The surface this nanobody covers on its target, a DUF4326 domain-containing protein from Bosea, is built from helices and adjoining loops. It offers mixed chemistry: aspartates, glutamates and arginines lie among leucines, a valine, a proline, a tyrosine and a tryptophan.

Target sequence: MSAPIRLQLSRRKGFDLQAVSQATNGLDAINVARPSILGNPFIVGTHGTRAECVRLFLAICDGLVPLTLGDGVFEAARAYPYVVEAQTRRLKGKNLACWCTRPKPGEADLCHAAVLLGWVNNDDVETRRAALLPICEAVR

Starting nanobody: DVQLQESGGGLVQAGGSLRLSCAASGSNIRKYPAGWWRQAPGKEREFVARIGLLGFTELADSVKGRFTISIDSAENTLALQMNRLKPEDTAVYYCFAELFNSYWGQGTQVTVSS

All structures and binding outcomes described here come from computation, and none has been measured. Residues are numbered sequentially along each chain, not by an antibody scheme. Each variant is made from the parent sequence, the best design up to that point.

## Variant 1

Arg30Ser/Pro33Ile/Phe56Gly is predicted to improve binding greatly. In the binder's CDR1, Arg30 sits near the like charge of target Arg128. Ser30 removes that pairing, lies against target Asp124 and hydrogen-bonds to the backbone of target Val125, while its own backbone bonds to Arg128. Ile33 rests on target Gly63, as the proline does.

In CDR2, Gly56 trades the ring's packing against target Asp62, Arg129, Leu132, Leu133 and Cys136 for a backbone hydrogen bond to Asp62. Less repulsion and a closer backbone fit are plausible causes, though the mutations cannot be judged separately. All three are carried forward.

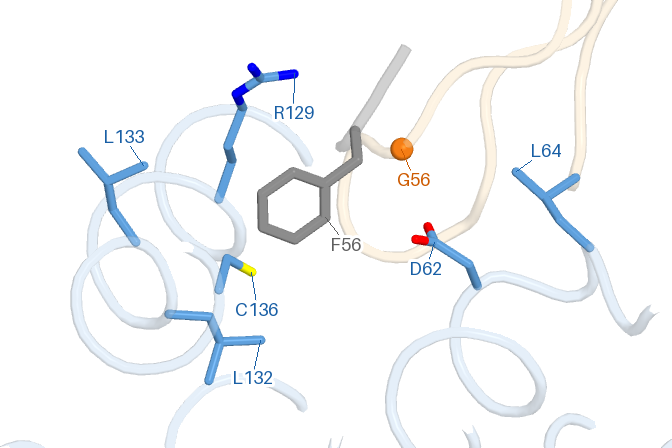
Phe56Gly, with the old side chain in gray, the new residue in orange, and target Asp62, Arg129, Leu132 and their neighbours in blue. These views use one predicted model apiece and draw its polar contacts as dashes; the text goes by what most predictions agree on, which may be fewer bonds.

## Variant 2

Introducing Gly55Glu/Thr57Leu into CDR2 sharply lowers the predicted affinity. In the parent sequence, the Gly55 backbone hydrogen-bonds to target Asp62 and Arg129, and Thr57 only grazes target Leu64. The variant cannot be placed reliably, so its contacts are unknown, but a glutamate so near Asp62 could be repelled.

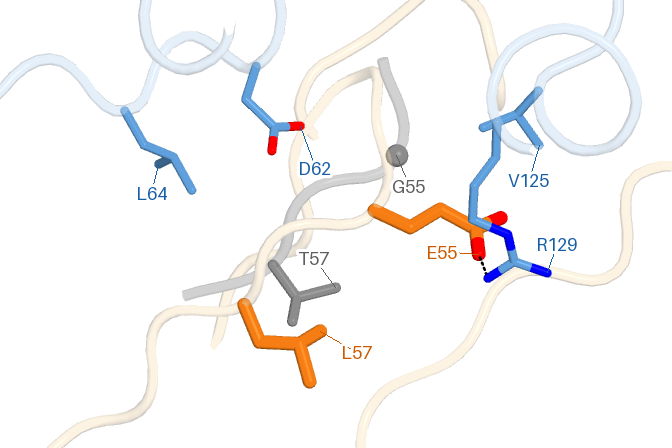
Gly55Glu/Thr57Leu beside target Asp62, Leu64, Val125 and Arg129.

## Variant 3

If CDR2 is edited by Gly52Tyr/Leu53Pro/Gly56Thr, the binder is expected to bind far less strongly. The parent's Leu53 touches target Trp119 and uses its backbone to hydrogen-bond with target Asp62 and Arg128. No dependable complex emerges for the variant. Proline lacks an amide hydrogen and could disrupt this network, while side chains in place of the glycines could crowd the loop.

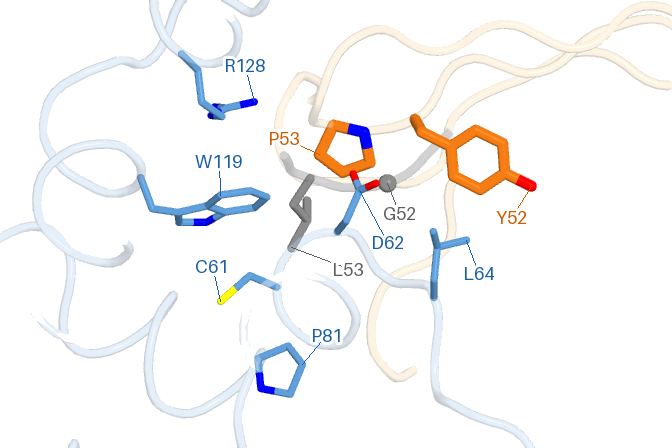
Leu53Pro and Gly52Tyr with target Asp62, Leu64, Trp119 and Arg128.

## Variant 4

When Ser30Thr/Ile33Val/Leu99Phe is introduced into the parent sequence, modelled binding is greatly weakened. Thr30 keeps the backbone bond to target Arg128 and touches target Val125, but loses serine's hydrogen bond to it. Val33 still meets target Gly63, and Phe99 in CDR3 adds target Pro81 to the contacts with Tyr82 and Glu85.

Elsewhere, binder Leu53, Gly55 and Ile71 lose contact with target Trp119, Arg129 and Val125, respectively. These mild-looking substitutions may shift how the whole nanobody sits.

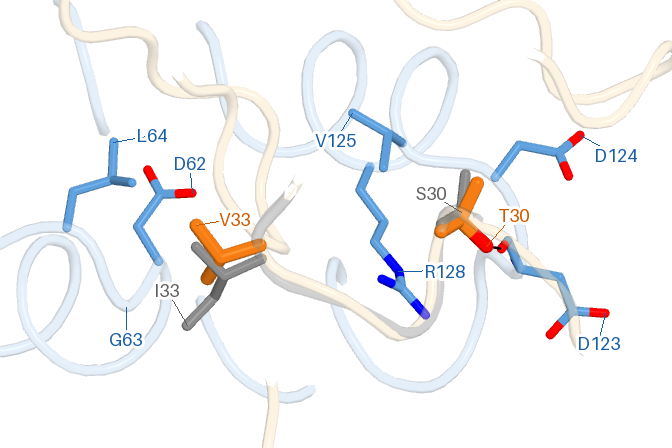
Ser30Thr and Ile33Val with target Gly63, Asp124, Val125 and Arg128.

## Variant 5

Ser30Asn/Ile33Ser/Arg50Phe is expected to impair binding severely. It replaces the hydrogen-bonding serine along with Ile33 and Arg50, which cover target Gly63 and Leu64. The variant's position is too uncertain to read contacts from, but a small polar residue at 33 and a rigid ring at 50 may fit that target loop poorly.

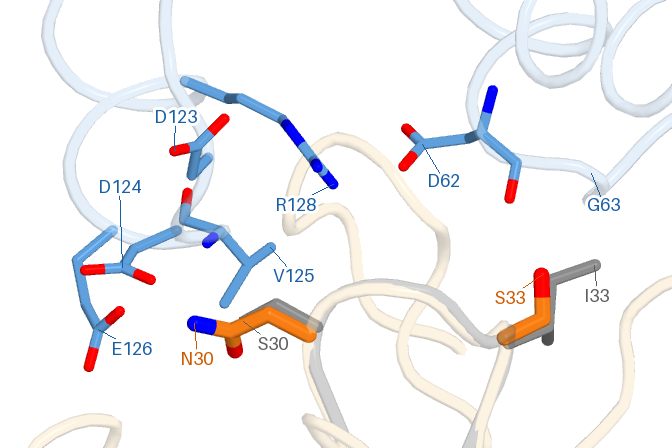
Ser30Asn and Ile33Ser laid onto the parent's pose, near target Gly63, Asp124, Val125 and Arg128.

## Variant 6

Introducing Glu58Asp/Phe100Arg raises the binder's predicted affinity. Binder residue 58, in CDR2, only brushes target Leu64 in either form. In CDR3, Phe100 lies against target Tyr82, whereas Arg100 scarcely reaches it, and binder Gly55 loses its hydrogen bond to target Arg129. The contacts do not explain the gain. Both mutations join the parent sequence.

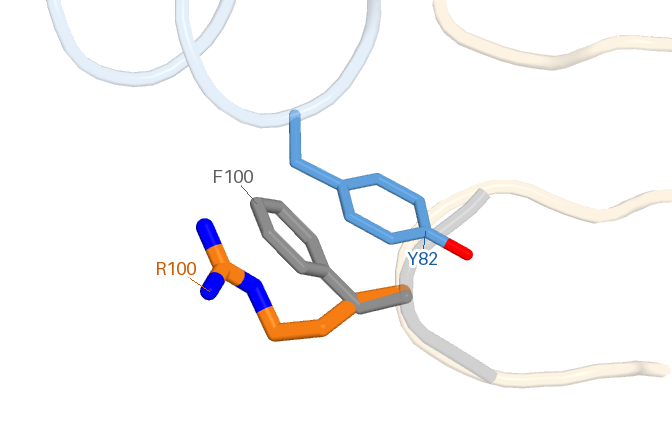
Phe100Arg next to target Tyr82.

## Variant 7

With Ile33Met/Gly52Glu, the nanobody is expected to bind much less strongly. In the parent sequence, Ile33 covers target Gly63, and Gly52 lies just within reach of target Asp62, Leu64 and Val125. The variant has no trustworthy placement. Glutamate at 52 would bring both bulk and negative charge toward Asp62, which may account for the loss.

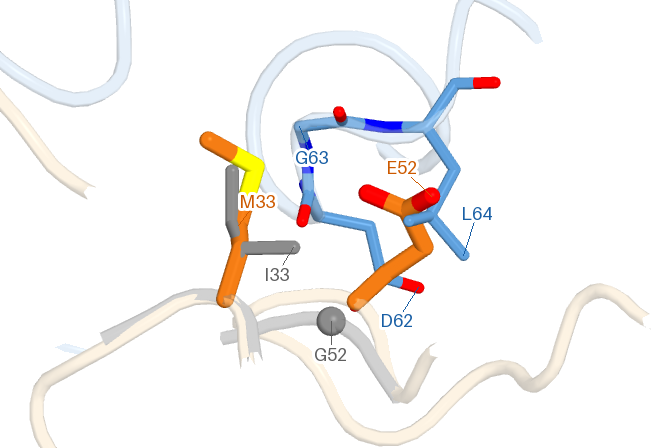
Ile33Met/Gly52Glu superimposed on the parent's pose, with target Asp62, Gly63 and Leu64.

## Variant 8

When Ile33Ala/Arg50Ser enters the parent sequence, computed binding is much weakened. Both mutations shorten side chains that lean on the target loop, Ile33 on Gly63 and Arg50 on Leu64. Lost packing is a reasonable inference, although there is no reliable structure to confirm it.

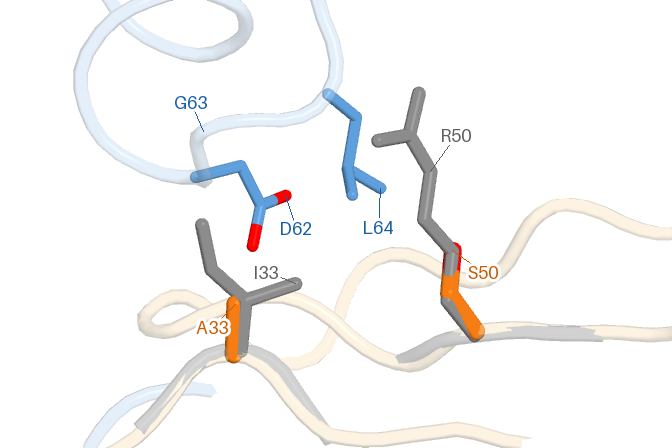
Ile33Ala/Arg50Ser laid onto the parent's pose, beside target Asp62, Gly63 and Leu64.

## Variant 9

Gly52Phe/Gly55Pro/Gly56Ser is predicted to impair binding greatly. Phe52 spreads over target Asp62, Gly63 and Leu64, and Ser56 adds a side-chain hydrogen bond to Asp62. Pro55, however, exchanges the backbone bond to Asp62 for contact with target Val125.

Binder Ile33 and Arg50 also come away from the target loop, and Ser30 loses its bond to the Val125 backbone. Filling the glycine positions seems to create contacts at the expense of better ones.

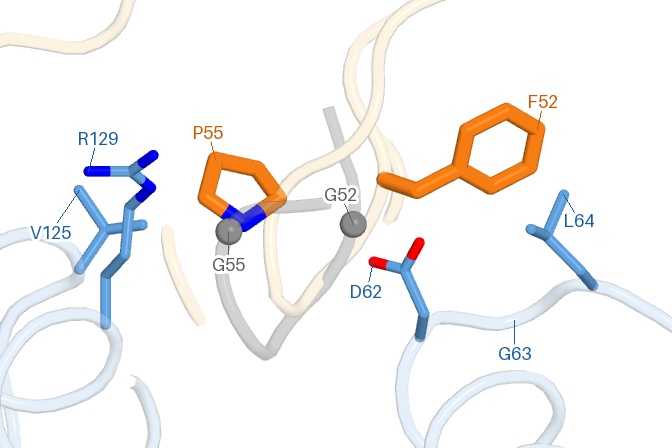
Gly52Phe and Gly55Pro with target Asp62, Gly63, Leu64 and Val125.

## Variant 10

Introducing Ser30Tyr alone steeply lowers the predicted affinity. Tyrosine lies against target Asp123 and Asp124 and hydrogen-bonds to the Asp123 backbone, but the serine's bonds to target Val125 and Arg128 disappear. In the binder's framework, Ser73 also loses a backbone bond to target Glu126. The ring apparently carries the hydroxyl too far out to stand in for serine.

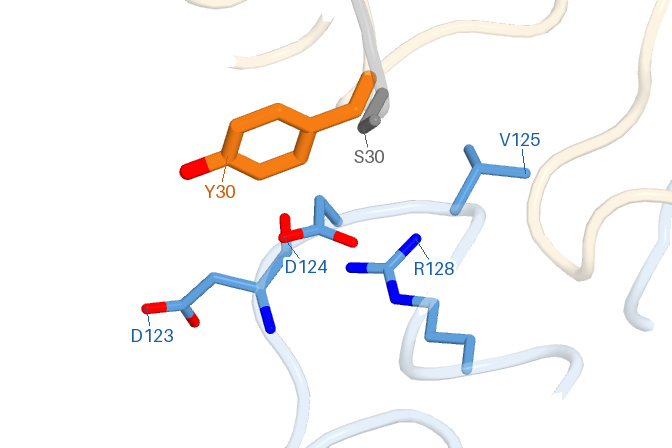
Ser30Tyr among target Asp123, Asp124, Val125 and Arg128.

## Variant 11

If CDR2 carries Leu54His/Gly55Asp, binding is expected to be far weaker. The parent's Leu54 nestles among target Cys61, Asp62, Trp119 and Leu132, a largely hydrophobic setting, and both mutated positions bond to Asp62 through their backbones. No clear binding mode is found for the variant. Histidine may be too polar here, and Asp55, like Glu55 earlier, would put an acid beside Asp62.

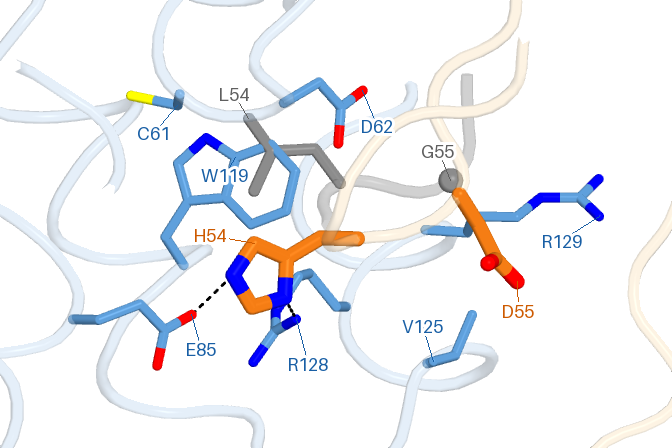
Leu54His/Gly55Asp with target Cys61, Asp62, Trp119 and Arg129.

## Variant 12

When Ser30Val is introduced into the parent sequence, predicted binding falls sharply. Valine preserves the packing against target Asp124 and Val125, yet the hydrogen bonds to target Val125 and Arg128 are gone, as is that between binder Ser73 and target Glu126. A compact side chain therefore seems insufficient without a well-placed hydroxyl.

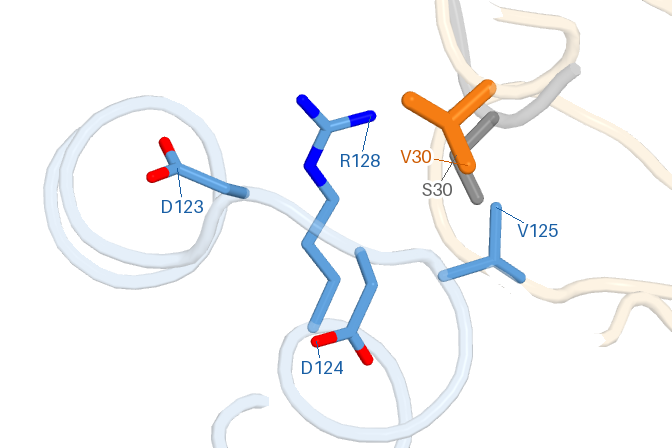
Ser30Val among target Asp123, Asp124, Val125 and Arg128.

## Variant 13

Gly52Asp/Leu53Val is predicted to impair binding by a wide margin. In the parent sequence, Leu53 reaches target Pro81 and Trp119 while its backbone engages target Asp62 and Arg128. The variant's contacts cannot be assigned with confidence. Valine is shorter and branches nearer the backbone, which could disturb this fit, and Asp52 could repel Asp62.

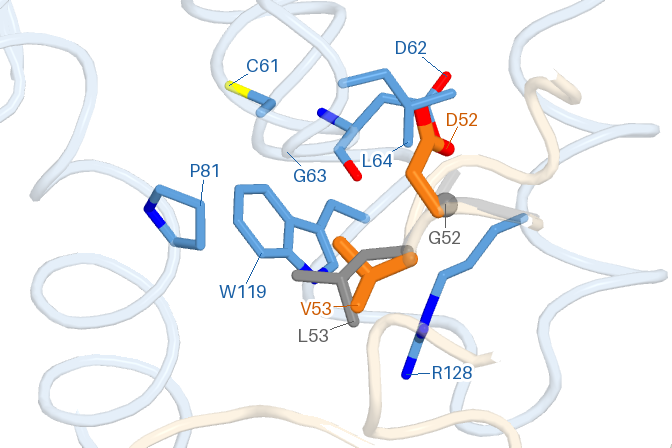
Gly52Asp/Leu53Val overlaid on the parent's pose, with target Asp62, Pro81, Trp119 and Arg128.

## Variant 14

Introducing Arg50Val/Leu54Asp/Gly56Asp greatly lowers the modelled affinity. It removes the arginine lying on target Leu64, puts a charge where leucine meets target Trp119 and Leu132, and adds another where glycine bonds to target Asp62. No convincing complex results. Charge repulsion and the cost of burying a carboxylate are both likely contributors.

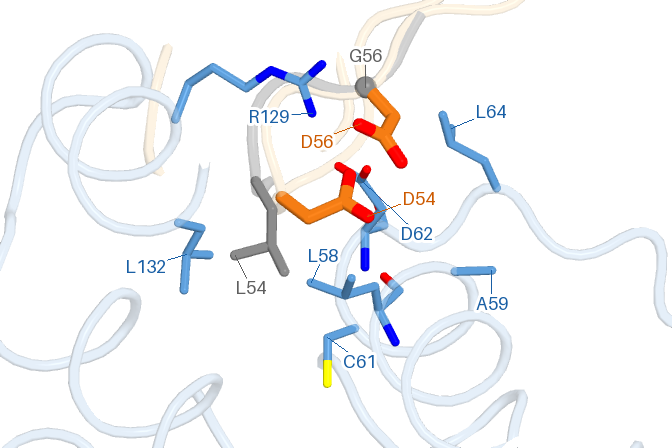
Leu54Asp and Gly56Asp laid onto the parent's pose, near target Cys61, Asp62, Arg129 and Leu132.

## Variant 15

Edited by Ser30Pro/Leu53Asn, the binder is predicted to hold the target far less strongly. Pro30 touches target Val125 but makes none of serine's hydrogen bonds. Asn53 keeps the leucine's backbone bonds and adds side-chain bonds to target Cys61 and Arg128, though it no longer reaches target Pro81. Binder Leu99 also parts from target Glu85. The new polar contacts may not repay these losses and the cost of stripping water from an amide.

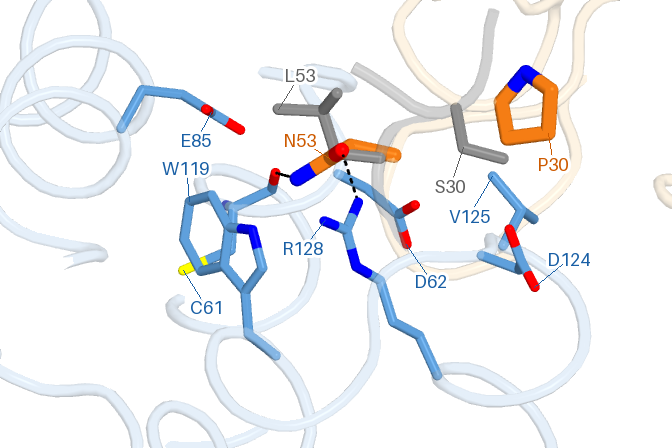
Ser30Pro/Leu53Asn with target Cys61, Asp62, Trp119, Val125 and Arg128.

## Variant 16

When Leu99Phe alone is introduced into the parent sequence, predicted binding is improved. Like leucine, Phe99 lies on target Pro81, Tyr82 and Glu85, although the backbone hydrogen bond to Tyr82 is lost. The contacts show no obvious gain, but a broad aromatic ring may fit this helical surface better.

The mutation is kept. Its result suggests that the loss in variant 4 stems from the CDR1 changes, though the parent there differs at binder positions 58 and 100.

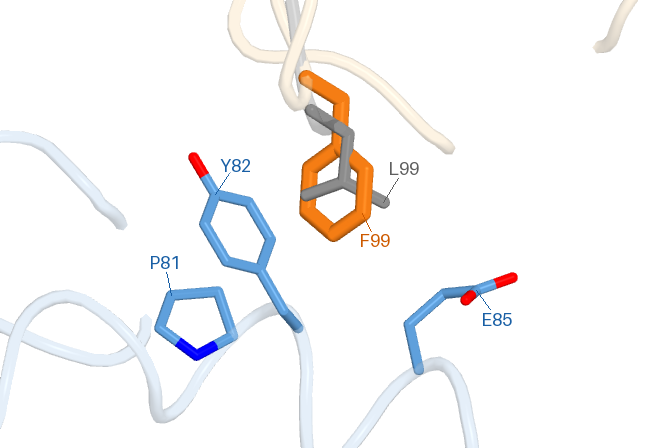
Leu99Phe against target Pro81, Tyr82 and Glu85.

## The resulting design

Variant 16 is the best design overall and is predicted to bind far better than the starting nanobody. It carries Arg30Ser/Pro33Ile/Phe56Gly/Glu58Asp/Leu99Phe/Phe100Arg.

Final sequence: DVQLQESGGGLVQAGGSLRLSCAASGSNISKYIAGWWRQAPGKEREFVARIGLLGGTDLADSVKGRFTISIDSAENTLALQMNRLKPEDTAVYYCFAEFRNSYWGQGTQVTVSS

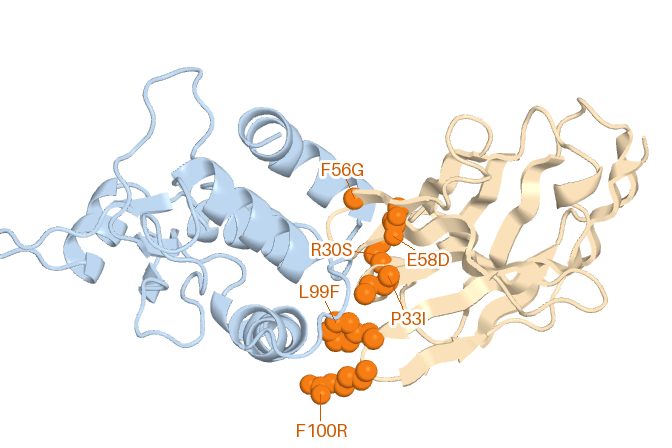
The final complex, with the target in pale blue, the binder in pale orange and the side chains that differ from the start as orange spheres.

The predictions favor an interface centred on target Asp62, held by the backbone of binder residues 53 to 56. They favor glycines at 52, 55 and 56 and leucines at 53 and 54, with Leu54 seated against target Cys61, Trp119 and Leu132. These preferences are inferred from combined mutations, so the weight of each is uncertain.

Single mutations give firmer guidance. At binder position 30, serine, hydrogen-bonded to target Val125 and Arg128, is preferred to tyrosine or valine. At 99, phenylalanine is preferred to leucine against target Pro81, Tyr82 and Glu85. Binder Ile33 and Arg50 cover target Gly63 and Leu64, while binder Asp58 and Arg100 are favored as a pair for no clear structural reason.

The predictions argue against acids near target Asp62, bulky residues or prolines at the CDR2 glycines, polar replacements for the two leucines, and shortening residues 33 and 50. Above all, they disfavor new contacts gained at the cost of existing backbone hydrogen bonds.